# A minibinder on a KCTD21-like protein: reading the interface

The surface this binder covers is built from short helical stretches and the loops beside them. It offers methionines and a phenylalanine for hydrophobic packing, with acidic and amide side chains close by. It belongs to the BTB/POZ domain-containing protein KCTD21-like from Ptychodera flava, and the binder is a helical miniprotein of 65 residues.

Target sequence: MEQKMKTTVGDMVRLDVGGKMYTTSLTTLTRYPDSMLGAMFSGRVPVLTDNNGTYLIDRDGELFRYVLNFLRTSQLCLPEEFIDYGLLICGADFYQLDALKEDVIQTLKYVKAEHKRQLLETTLTK

Starting binder: MNRRQAAVARYRAEIGRLPTLTEVWELLQAEVAREAGPGTPPEEVRRLKRESARVFAEELRRQAQ

Co-folded model of the target and the binder:
Amino acid sequence: MEQKMKTTVGDMVRLDVGGKMYTTSLTTLTRYPDSMLGAMFSGRVPVLTDNNGTYLIDRDGELFRYVLNFLRTSQLCLPEEFIDYGLLICGADFYQLDALKEDVIQTLKYVKAEHKRQLLETTLTK
Amino acid sequence: MNRRQAAVARYRAEIGRLPTLTEVWELLQAEVAREAGPGTPPEEVRRLKRESARVFAEELRRQAQ
């Protein structure tokens, strides 16, 4: 066996967000220190978990994938047919991720402006 | 003990059980909203949010004991 970085199992954190399971690193979770997750994981002593060492968060689990990707990359990446902007704005607000909240708002503004442009192009057939 | 710590302690006493992570966090966000009334400068809102994050971390460590 080669000497490699140890597995991330000891550094990995398991989250149950509204019934959906996520696994990520302390580094990812603490990237924004003033966020809920940054505050939650800023200490060295484990806080409350379930019997399996999983941290429970009673929030929308499906939308958390976008929150977590933002924490991983500092970029908002949404599928082309994404529609739940209001719900994601509420989620970003709950986690106290102001940069994410602003990015979602700006993306929604762009999407609305592009739709209006396309509508105007359709009405200007001459 | 600051107002946010006192608010958490009162809530804990009221419900008669250990509050969940979400309950503590939502309580602290509500305290920011009460203190940051309309027209509060953005810098002050950020300061209040940082303080809530600190109190959240302290309460979670207290519960782990």
């Amino acid at each position: 066996m080669e000497q490699k970085m140890k597995t991330t199992v000891g550094d990995m954190v398991r989250l149950d967000v509204g019934g959906k399971m996520y696994t990520t690193s302390l580094t990812t979770l603490t990237r924004y220190p003033d966020s809920m997750l940054g505050a939650m994981f800023s200490g060295r002593v484990p806080v409350l978990t379930d019997n399996n060492g999983t941290y429970l968060i009673d929030r929308d689990g499906e939308l958390f994938r976008y929150v977590l990707n933002f924490l991983r990359t500092s970029q908002l990446c949404l599928p082309e047919e994404f529609i739940d902007y209001g719900l994601l704005i509420c989620g970003a607000d709950f986690y106290q991720l102001d940069a994410l909240k602003e990015d979602v708002i700006q993306t929604l503004k762009y999407v609305k402006a592009e739709h209006k442009r396309q509508l105007l192009e359709t009405t200007l057939t001459k | 003990m600051n107002r946010r710590q006192a608010a958490v302690a009162r809530y804990r006493a009221e419900i008669g059980r250990l509050p969940t992570l979400t309950e503590v966090w939502e309580l602290l966000q509500a305290e920011v909203a009460r203190e940051a009334g309309p027209g509060t400068p953005p810098e002050e809102v950020r300061r209040l949010k940082r303080e809530s994050a600190r109190v959240f971390a302290e309460e979670l460590r207290r519960q782990a004991q």

Every structure and binding verdict here comes from computation, and none from experiment.

At the start, the binder's helix 2 lays Trp25 against target Met36, Phe94 and Gln96, with a hydrogen bond to the Phe94 backbone. From helix 3, binder Phe56 covers target Met36 and Met40, while binder Lys49 reaches target Gln96 and Asp98. Each mutant is made from the running best and compared with it.

## Helices 2 and 3 around target Phe94 and Met40

We begin with Q29M, A53R and L60I. Binder Gln29 packs on target Phe94 and hydrogen-bonds to the backbone there and at Asp93; binder Ala53 touches target Asp34, and binder Leu60 touches target Met40. The thing to know about these edits is that they greatly weaken the predicted interaction. The binder shifts: its Met29 has no stable partner, Arg53 meets target Gln96, and Ile60 moves to target Val45. Methionine cannot replace the amide's hydrogen bonds, and arginine may overfill an alanine's space.

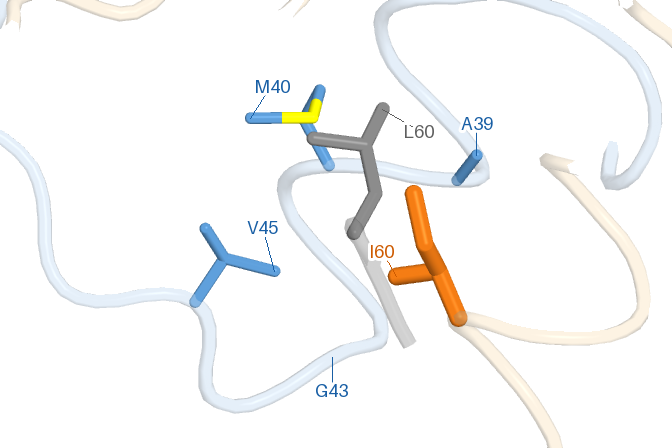
L60I near target Met40 and Val45, with the old binder laid onto the new pose, the old side chain gray, the new one orange and target residues blue. The close-ups each come from a single predicted structure, whose polar contacts are dashed; the text goes by what most predictions agree on, which may be fewer bonds.

Next come E26W and K49F. Binder Glu26 packs on target Phe94 and forms a salt bridge with target Arg59. Binder Lys49 pairs with target Asp98, packs on target Gln96 and hydrogen-bonds to it through its own backbone. Introduced together, the edits severely impair predicted binding. No reliable placement emerges, perhaps because bulky aromatics now occupy sites with charged partners.

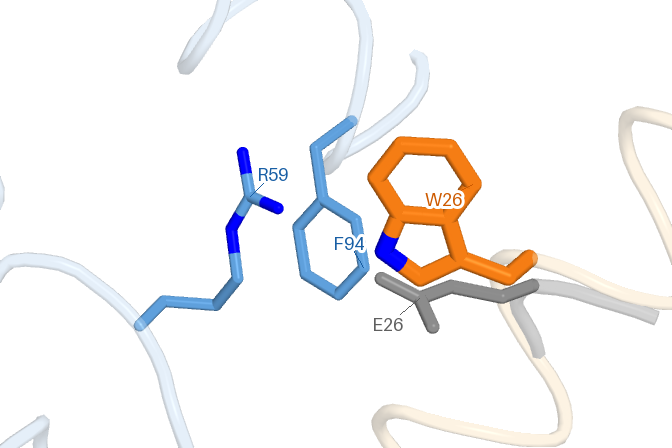
E26W laid onto the earlier pose, beside target Arg59 and Phe94.

L21P and Q29K replace the binder leucine resting on target Met40 and the glutamine bonded to the target backbone. In summary, predicted binding goes sharply downward. The complex cannot be modelled with confidence, so contacts offer no explanation and either edit could be responsible.

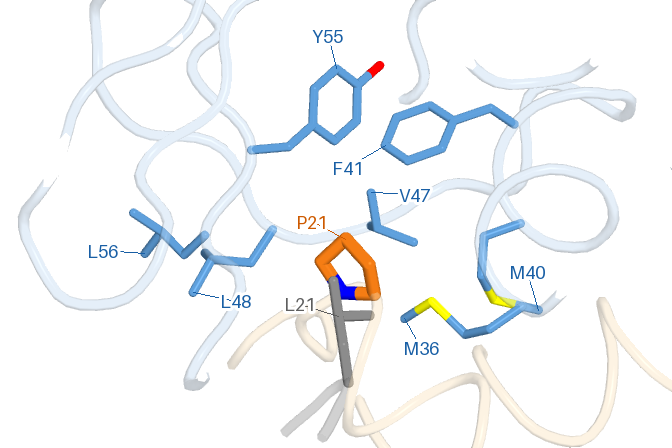
L21P with target Met36, Met40, Phe41 and Leu48.

Another mutant pairs R3K with L21P. Binder Arg3, in helix 1, has no lasting target contact, while Leu21 again starts on target Met40. This variant is predicted to gain affinity, and it becomes the running best. Binder Pro21 still touches target Met40, and Lys3 makes no contact. Proline often suits the start of a helix, though the credit cannot be divided between the edits. Its tolerance here makes Q29K the likelier culprit in the previous mutant.

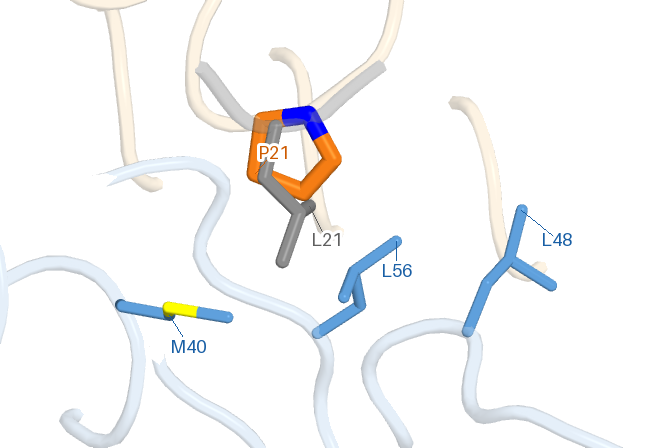
L21P beside target Met40, Leu48 and Leu56.

## The binder's loops and the polar rim

L18Q and G39D both sit in binder loops. Leu18 only grazes target Leu48, and Gly39 has no regular partner. The modelled interface is plausibly as stable as before, so the running best stays. Neither new side chain holds a target contact, which suggests that these loop positions contribute little directly.

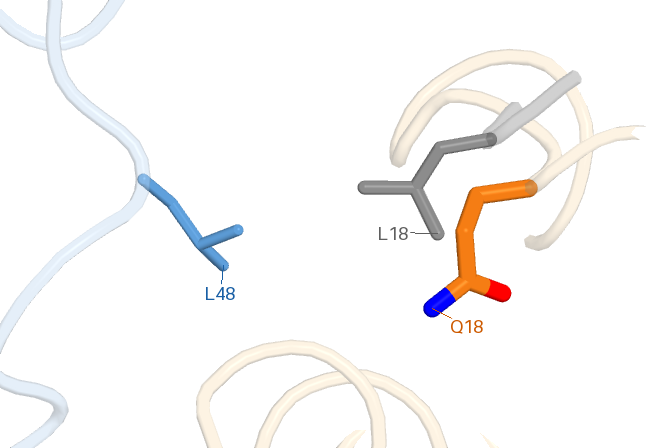
L18Q beside target Leu48.

Now take Q29F, K49S and A57Q. These replace binder Gln29 at target Asp93 and Phe94, binder Lys49 at target Gln96 and Asp98, and binder Ala57 against target Ala39. Predicted affinity comes out far behind the running best. The binder finds no dependable docking position. Phenylalanine lacks the amide and serine lacks the charge, so the polar rim may lose too much at once.

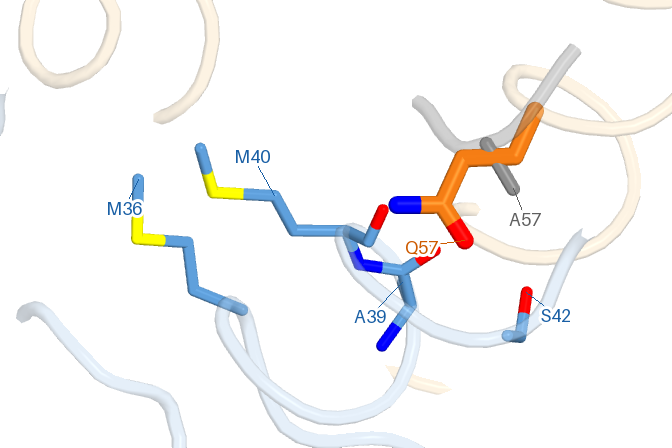
A57Q laid onto the earlier pose, near target Met36, Ala39, Met40 and Ser42.

E26H, A57P and R61A alter binder Glu26, which meets target Arg59 and Phe94, binder Ala57 on target Ala39, and binder Arg61, which has no settled contact. The point to retain is that they leave the predicted interaction about the same, and they are not carried forward. Binder His26 keeps target Phe94, Pro57 keeps target Ala39, and Ala61 picks up target Val45. The Arg59 salt bridge seems dispensable, although a new hydrogen bond from the binder's Arg54 backbone to target Arg44 may compensate.

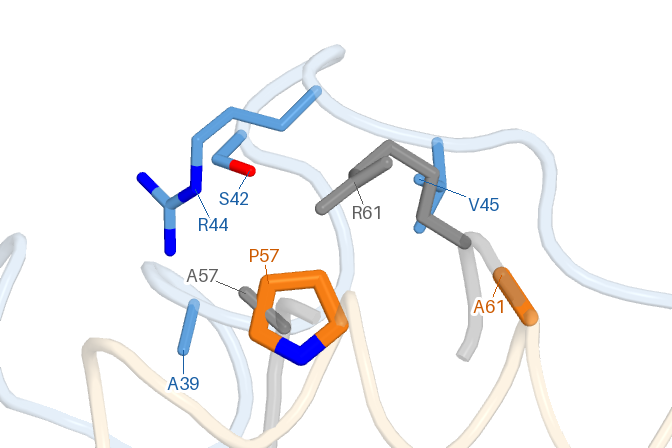
A57P and R61A with target Ala39, Ser42, Arg44 and Val45.

## Packing around target Met36, Ala39 and Met40

Consider W25E with R50E. Binder Trp25 spans target Ser35, Met36, Phe94 and Gln96, and binder Arg50 lies against target Asp34. In this binder, the pair badly damages predicted binding. No trustworthy arrangement is found. Glutamate probably cannot stand in for a broad ring on hydrophobic surface, and the other new negative charge would face an aspartate.

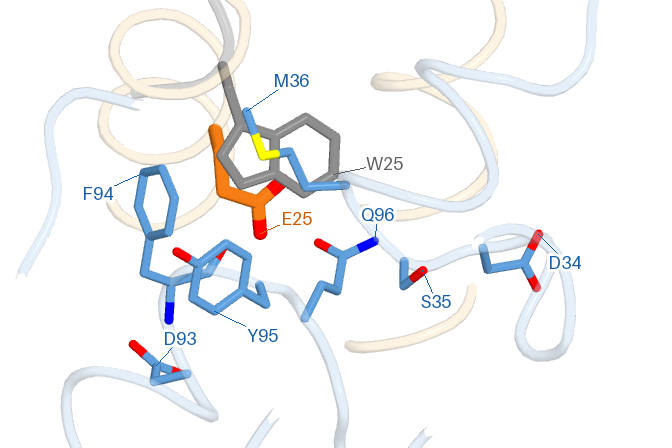
W25E laid onto the earlier pose, among target Asp34, Met36, Phe94 and Gln96.

A57I and L60W enlarge the binder alanine on target Ala39 and the binder leucine on target Met40 and Val47. The direction of predicted binding is steeply downward. Binder Ile57 still meets target Ala39, but Trp60 trades the leucine's partners for target Leu48. Extra hydrophobic bulk appears to fit this stretch poorly.

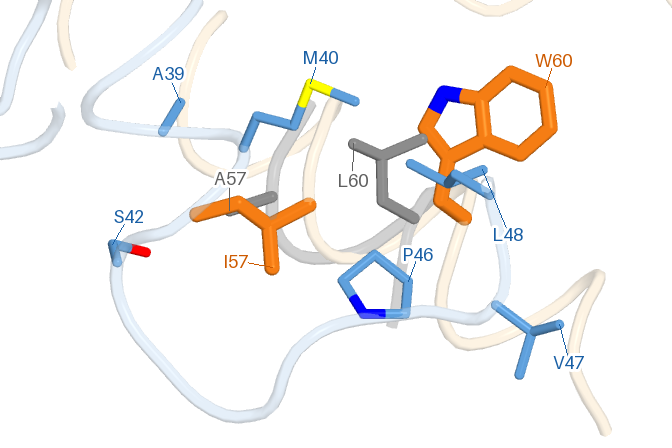
L60W and A57I with target Ala39, Met40, Val47 and Leu48.

P21F, Q29F and F56Y change binder Pro21 on target Met40, Gln29 on the target backbone, and Phe56 on target Met36, Ala39 and Met40. The variant is expected to lose much of its affinity. In a shifted pose, binder Phe21 spreads over target Met36, Leu37, Met40, Phe41 and Ile57, while binder Tyr56 moves to target Val45 and Phe29 loses touch. Phe21 may be taking over the methionine patch from position 56; richer packing at one residue need not improve the whole.

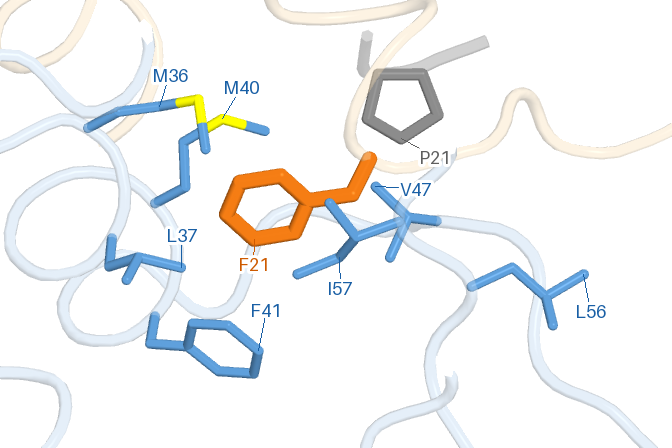
P21F among target Met36, Leu37, Met40, Phe41 and Ile57.

K49Q, R50Q and F56M all lie on helix 3, where Lys49 meets target Gln96 and Asp98, Arg50 meets target Asp34, and Phe56 covers the methionine patch. The modelled interface is plausibly far less stable. Its geometry becomes uncertain, possibly because positive charge is removed near target aspartates just as a rigid ring gives way to a flexible chain.

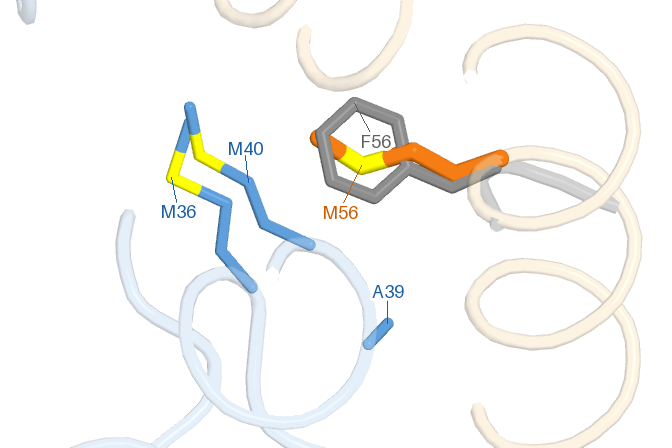
F56M laid onto the earlier pose, by target Met36, Ala39 and Met40.

## The binder's framework and the length of helix 3

R4M, L27A and G39D fall in helix 1, helix 2 and a loop, and none of the old residues has a sustained target contact. Predicted affinity comes out ahead, and this mutant becomes the running best. The new residues also stay off the target. Elsewhere, binder Gln29 and Ser52 gain hydrogen bonds to target Gln96, while Gln29 gives up the target Asp93 backbone and binder Glu26 leaves target Arg59 and Phe94. The effect is presumably indirect, perhaps through how the helices settle, and no single edit can claim it.

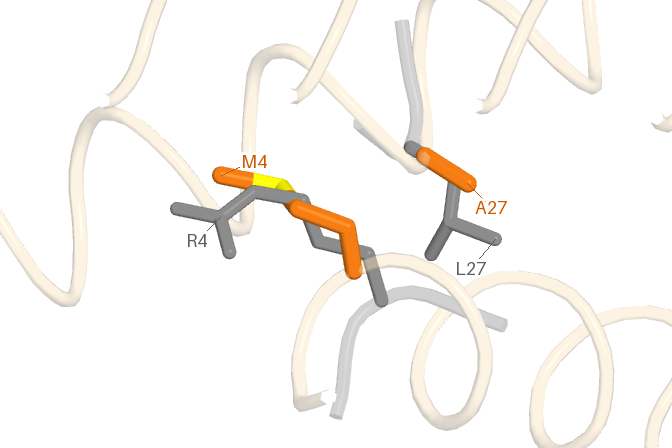
R4M and L27A, with no target residue close enough to be drawn.

With K49Y, A53E and R61E, we alter binder Lys49 at target Gln96 and Asp98, Ala53 on target Asp34, and Arg61, which brushes target Ser42 and Val45. What matters is that the predicted interaction weakens drastically. No convincing complex results. Removing a lysine and adding a glutamate probably both work against this acidic edge.

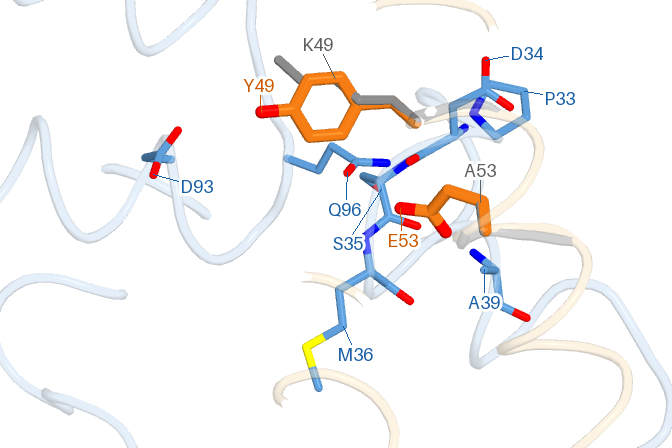
K49Y and A53E laid onto the earlier pose, near target Asp34, Ser35 and Gln96.

A57G, L60P and A64R affect the end of helix 3, where Ala57 touches target Ala39, Leu60 touches target Met40 and Leu48, and Ala64 touches target Pro46. Once introduced, they strongly impair predicted binding. The binder slides, its Gly57 and Pro60 only skim target Arg44, and Arg64 has no partner. Even the salt bridge from binder Lys49 is lost. Glycine and proline close together may loosen the helix, besides removing packing surface.

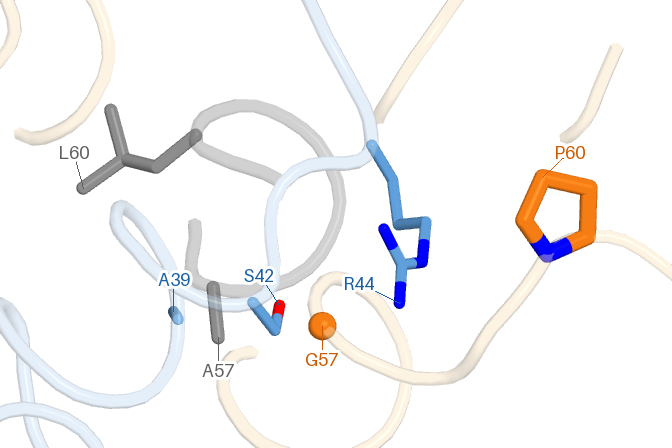
A57G and L60P near target Ala39, Ser42 and Arg44, with the old binder laid onto the new pose.

W25L, K49Y and L60Y reach across the interface: binder Trp25 on target Met36, Phe94 and Gln96, Lys49 at target Asp98, and Leu60 on target Met40 and Leu48. In short, predicted binding falls a long way. The binder cannot be placed reliably. Leucine is hydrophobic but lacks tryptophan's breadth and ring NH, which may matter, though the two tyrosines confound that reading.

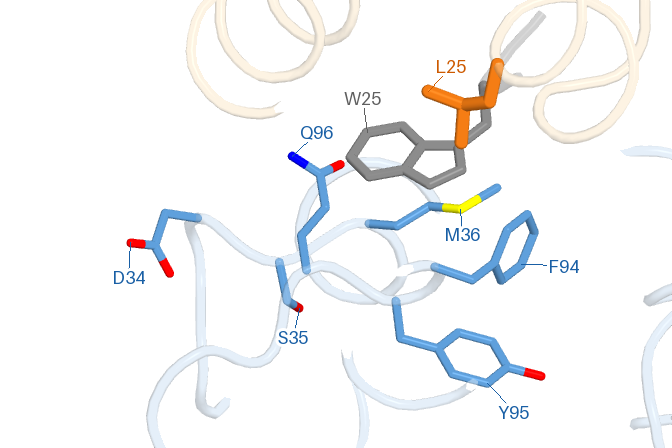
W25L with target Met36, Phe94, Tyr95 and Gln96.

## Around target Gln96 and Asp98

Q29T and F56V shorten binder Gln29, now hydrogen-bonded to target Gln96, and binder Phe56 on target Met36, Ala39 and Met40. This variant is predicted to lose affinity. The pose moves: binder Thr29 is unpaired, Val56 sits on target Arg44, and Lys49 lets go of target Gln96 and Asp98. Binder Met4 arrives on target Ala39, Met40 and Val45, possibly filling space that the ring vacates.

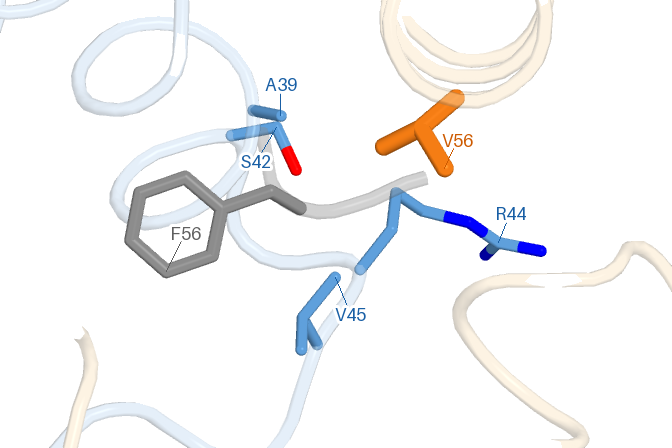
F56V near target Ala39, Arg44 and Val45, with the old binder laid onto the new pose.

K49L and A53V replace the binder lysine at target Gln96 and Asp98 and the binder alanine on target Asp34. The computed interface is plausibly much less stable. The binder docks differently, with Val53 still on target Asp34 but Leu49 scarcely reaching target Gln96. Leucine can imitate a lysine's aliphatic stem but not its charge, so the lost salt bridge is a likely contributor.

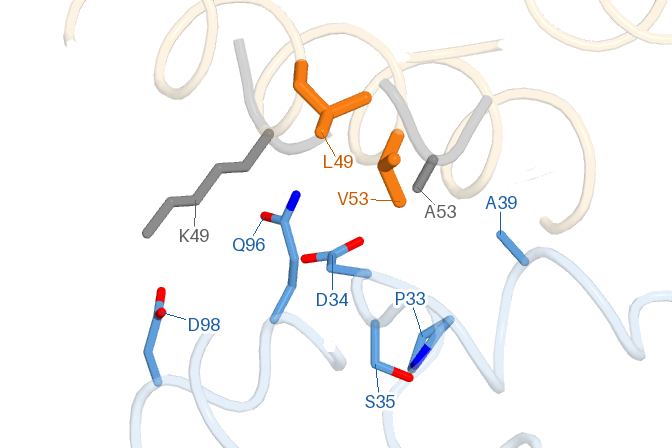
A53V and K49L with target Asp34, Gln96 and Asp98.

S52P, R61K and A64L change binder Ser52, hydrogen-bonded to target Gln96, Arg61 at the fringe of target Ser42 and Val45, and Ala64 on target Pro46. Against the running best, predicted affinity falls well behind. None of the new residues holds the target, and in the displaced pose binder Gln29 loses its bond to target Gln96 and Lys49 loses its salt bridge. Proline removes the hydroxyl and may kink helix 3 beside these contacts.

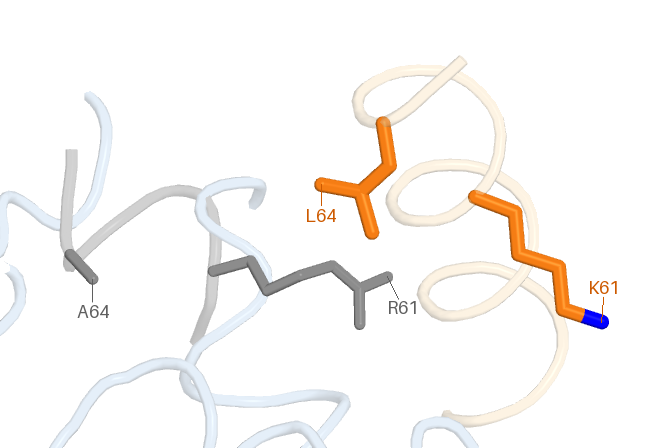
R61K and A64L, with the old binder laid onto the new pose and no target residue close enough to be drawn.

Q29N, K49D and A57Q alter binder Gln29 at target Gln96, Lys49 at target Gln96 and Asp98, and Ala57 on target Ala39. The thing to note is a much weaker predicted interaction. No credible binding mode is found. Aspartate at binder position 49 would likely repel target Asp98, and asparagine may be too short to reach target Gln96.

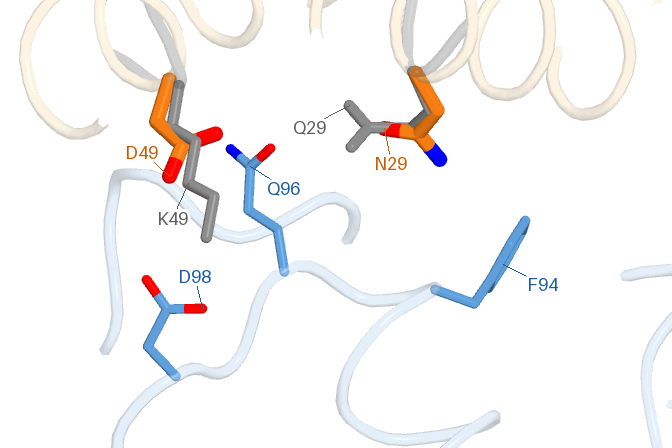
K49D and Q29N laid onto the earlier pose, by target Phe94, Gln96 and Asp98.

## The whole interface

The overall best design carries R3K, R4M, L21P, L27A and G39D. It is predicted to bind better than the starting design, and its interface is modelled with confidence.

Final binder: MNKMQAAVARYRAEIGRLPTPTEVWEALQAEVAREAGPDTPPEEVRRLKRESARVFAEELRRQAQ

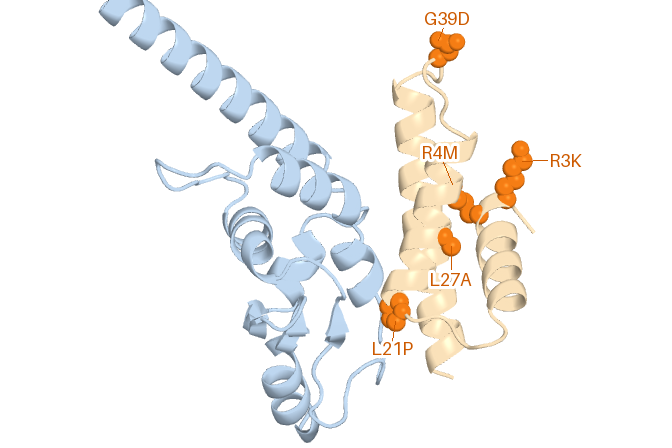
The final complex, with the target pale blue, the binder pale orange and side chains that differ from the start as orange spheres.

Every mutant combines edits, so preferences at single positions remain inferences. The predictions favor a hydrophobic centre, with binder Trp25 over target Met36 and Phe94, binder Phe56 over target Met36, Ala39 and Met40, and a medium aliphatic side chain, Leu60, on target Met40 and Leu48. Beside it, they favor a compact proline at binder position 21 and small side chains at 53 and 57.

At the rim, they favor binder Gln29 and Ser52 hydrogen-bonding to target Gln96, and a positive Lys49 facing target Asp98. Every mutant that replaces binder Trp25, Gln29, Lys49, Phe56 or Leu60 has poorer predicted binding. The salt bridge to target Arg59 looks optional, and the gains come mostly with edits away from the contact surface.

What the predictions disfavor is negative charge facing target Asp34 or Asp98, extra bulk along helix 3, and proline at binder position 52 or 60, although it is tolerated at 57.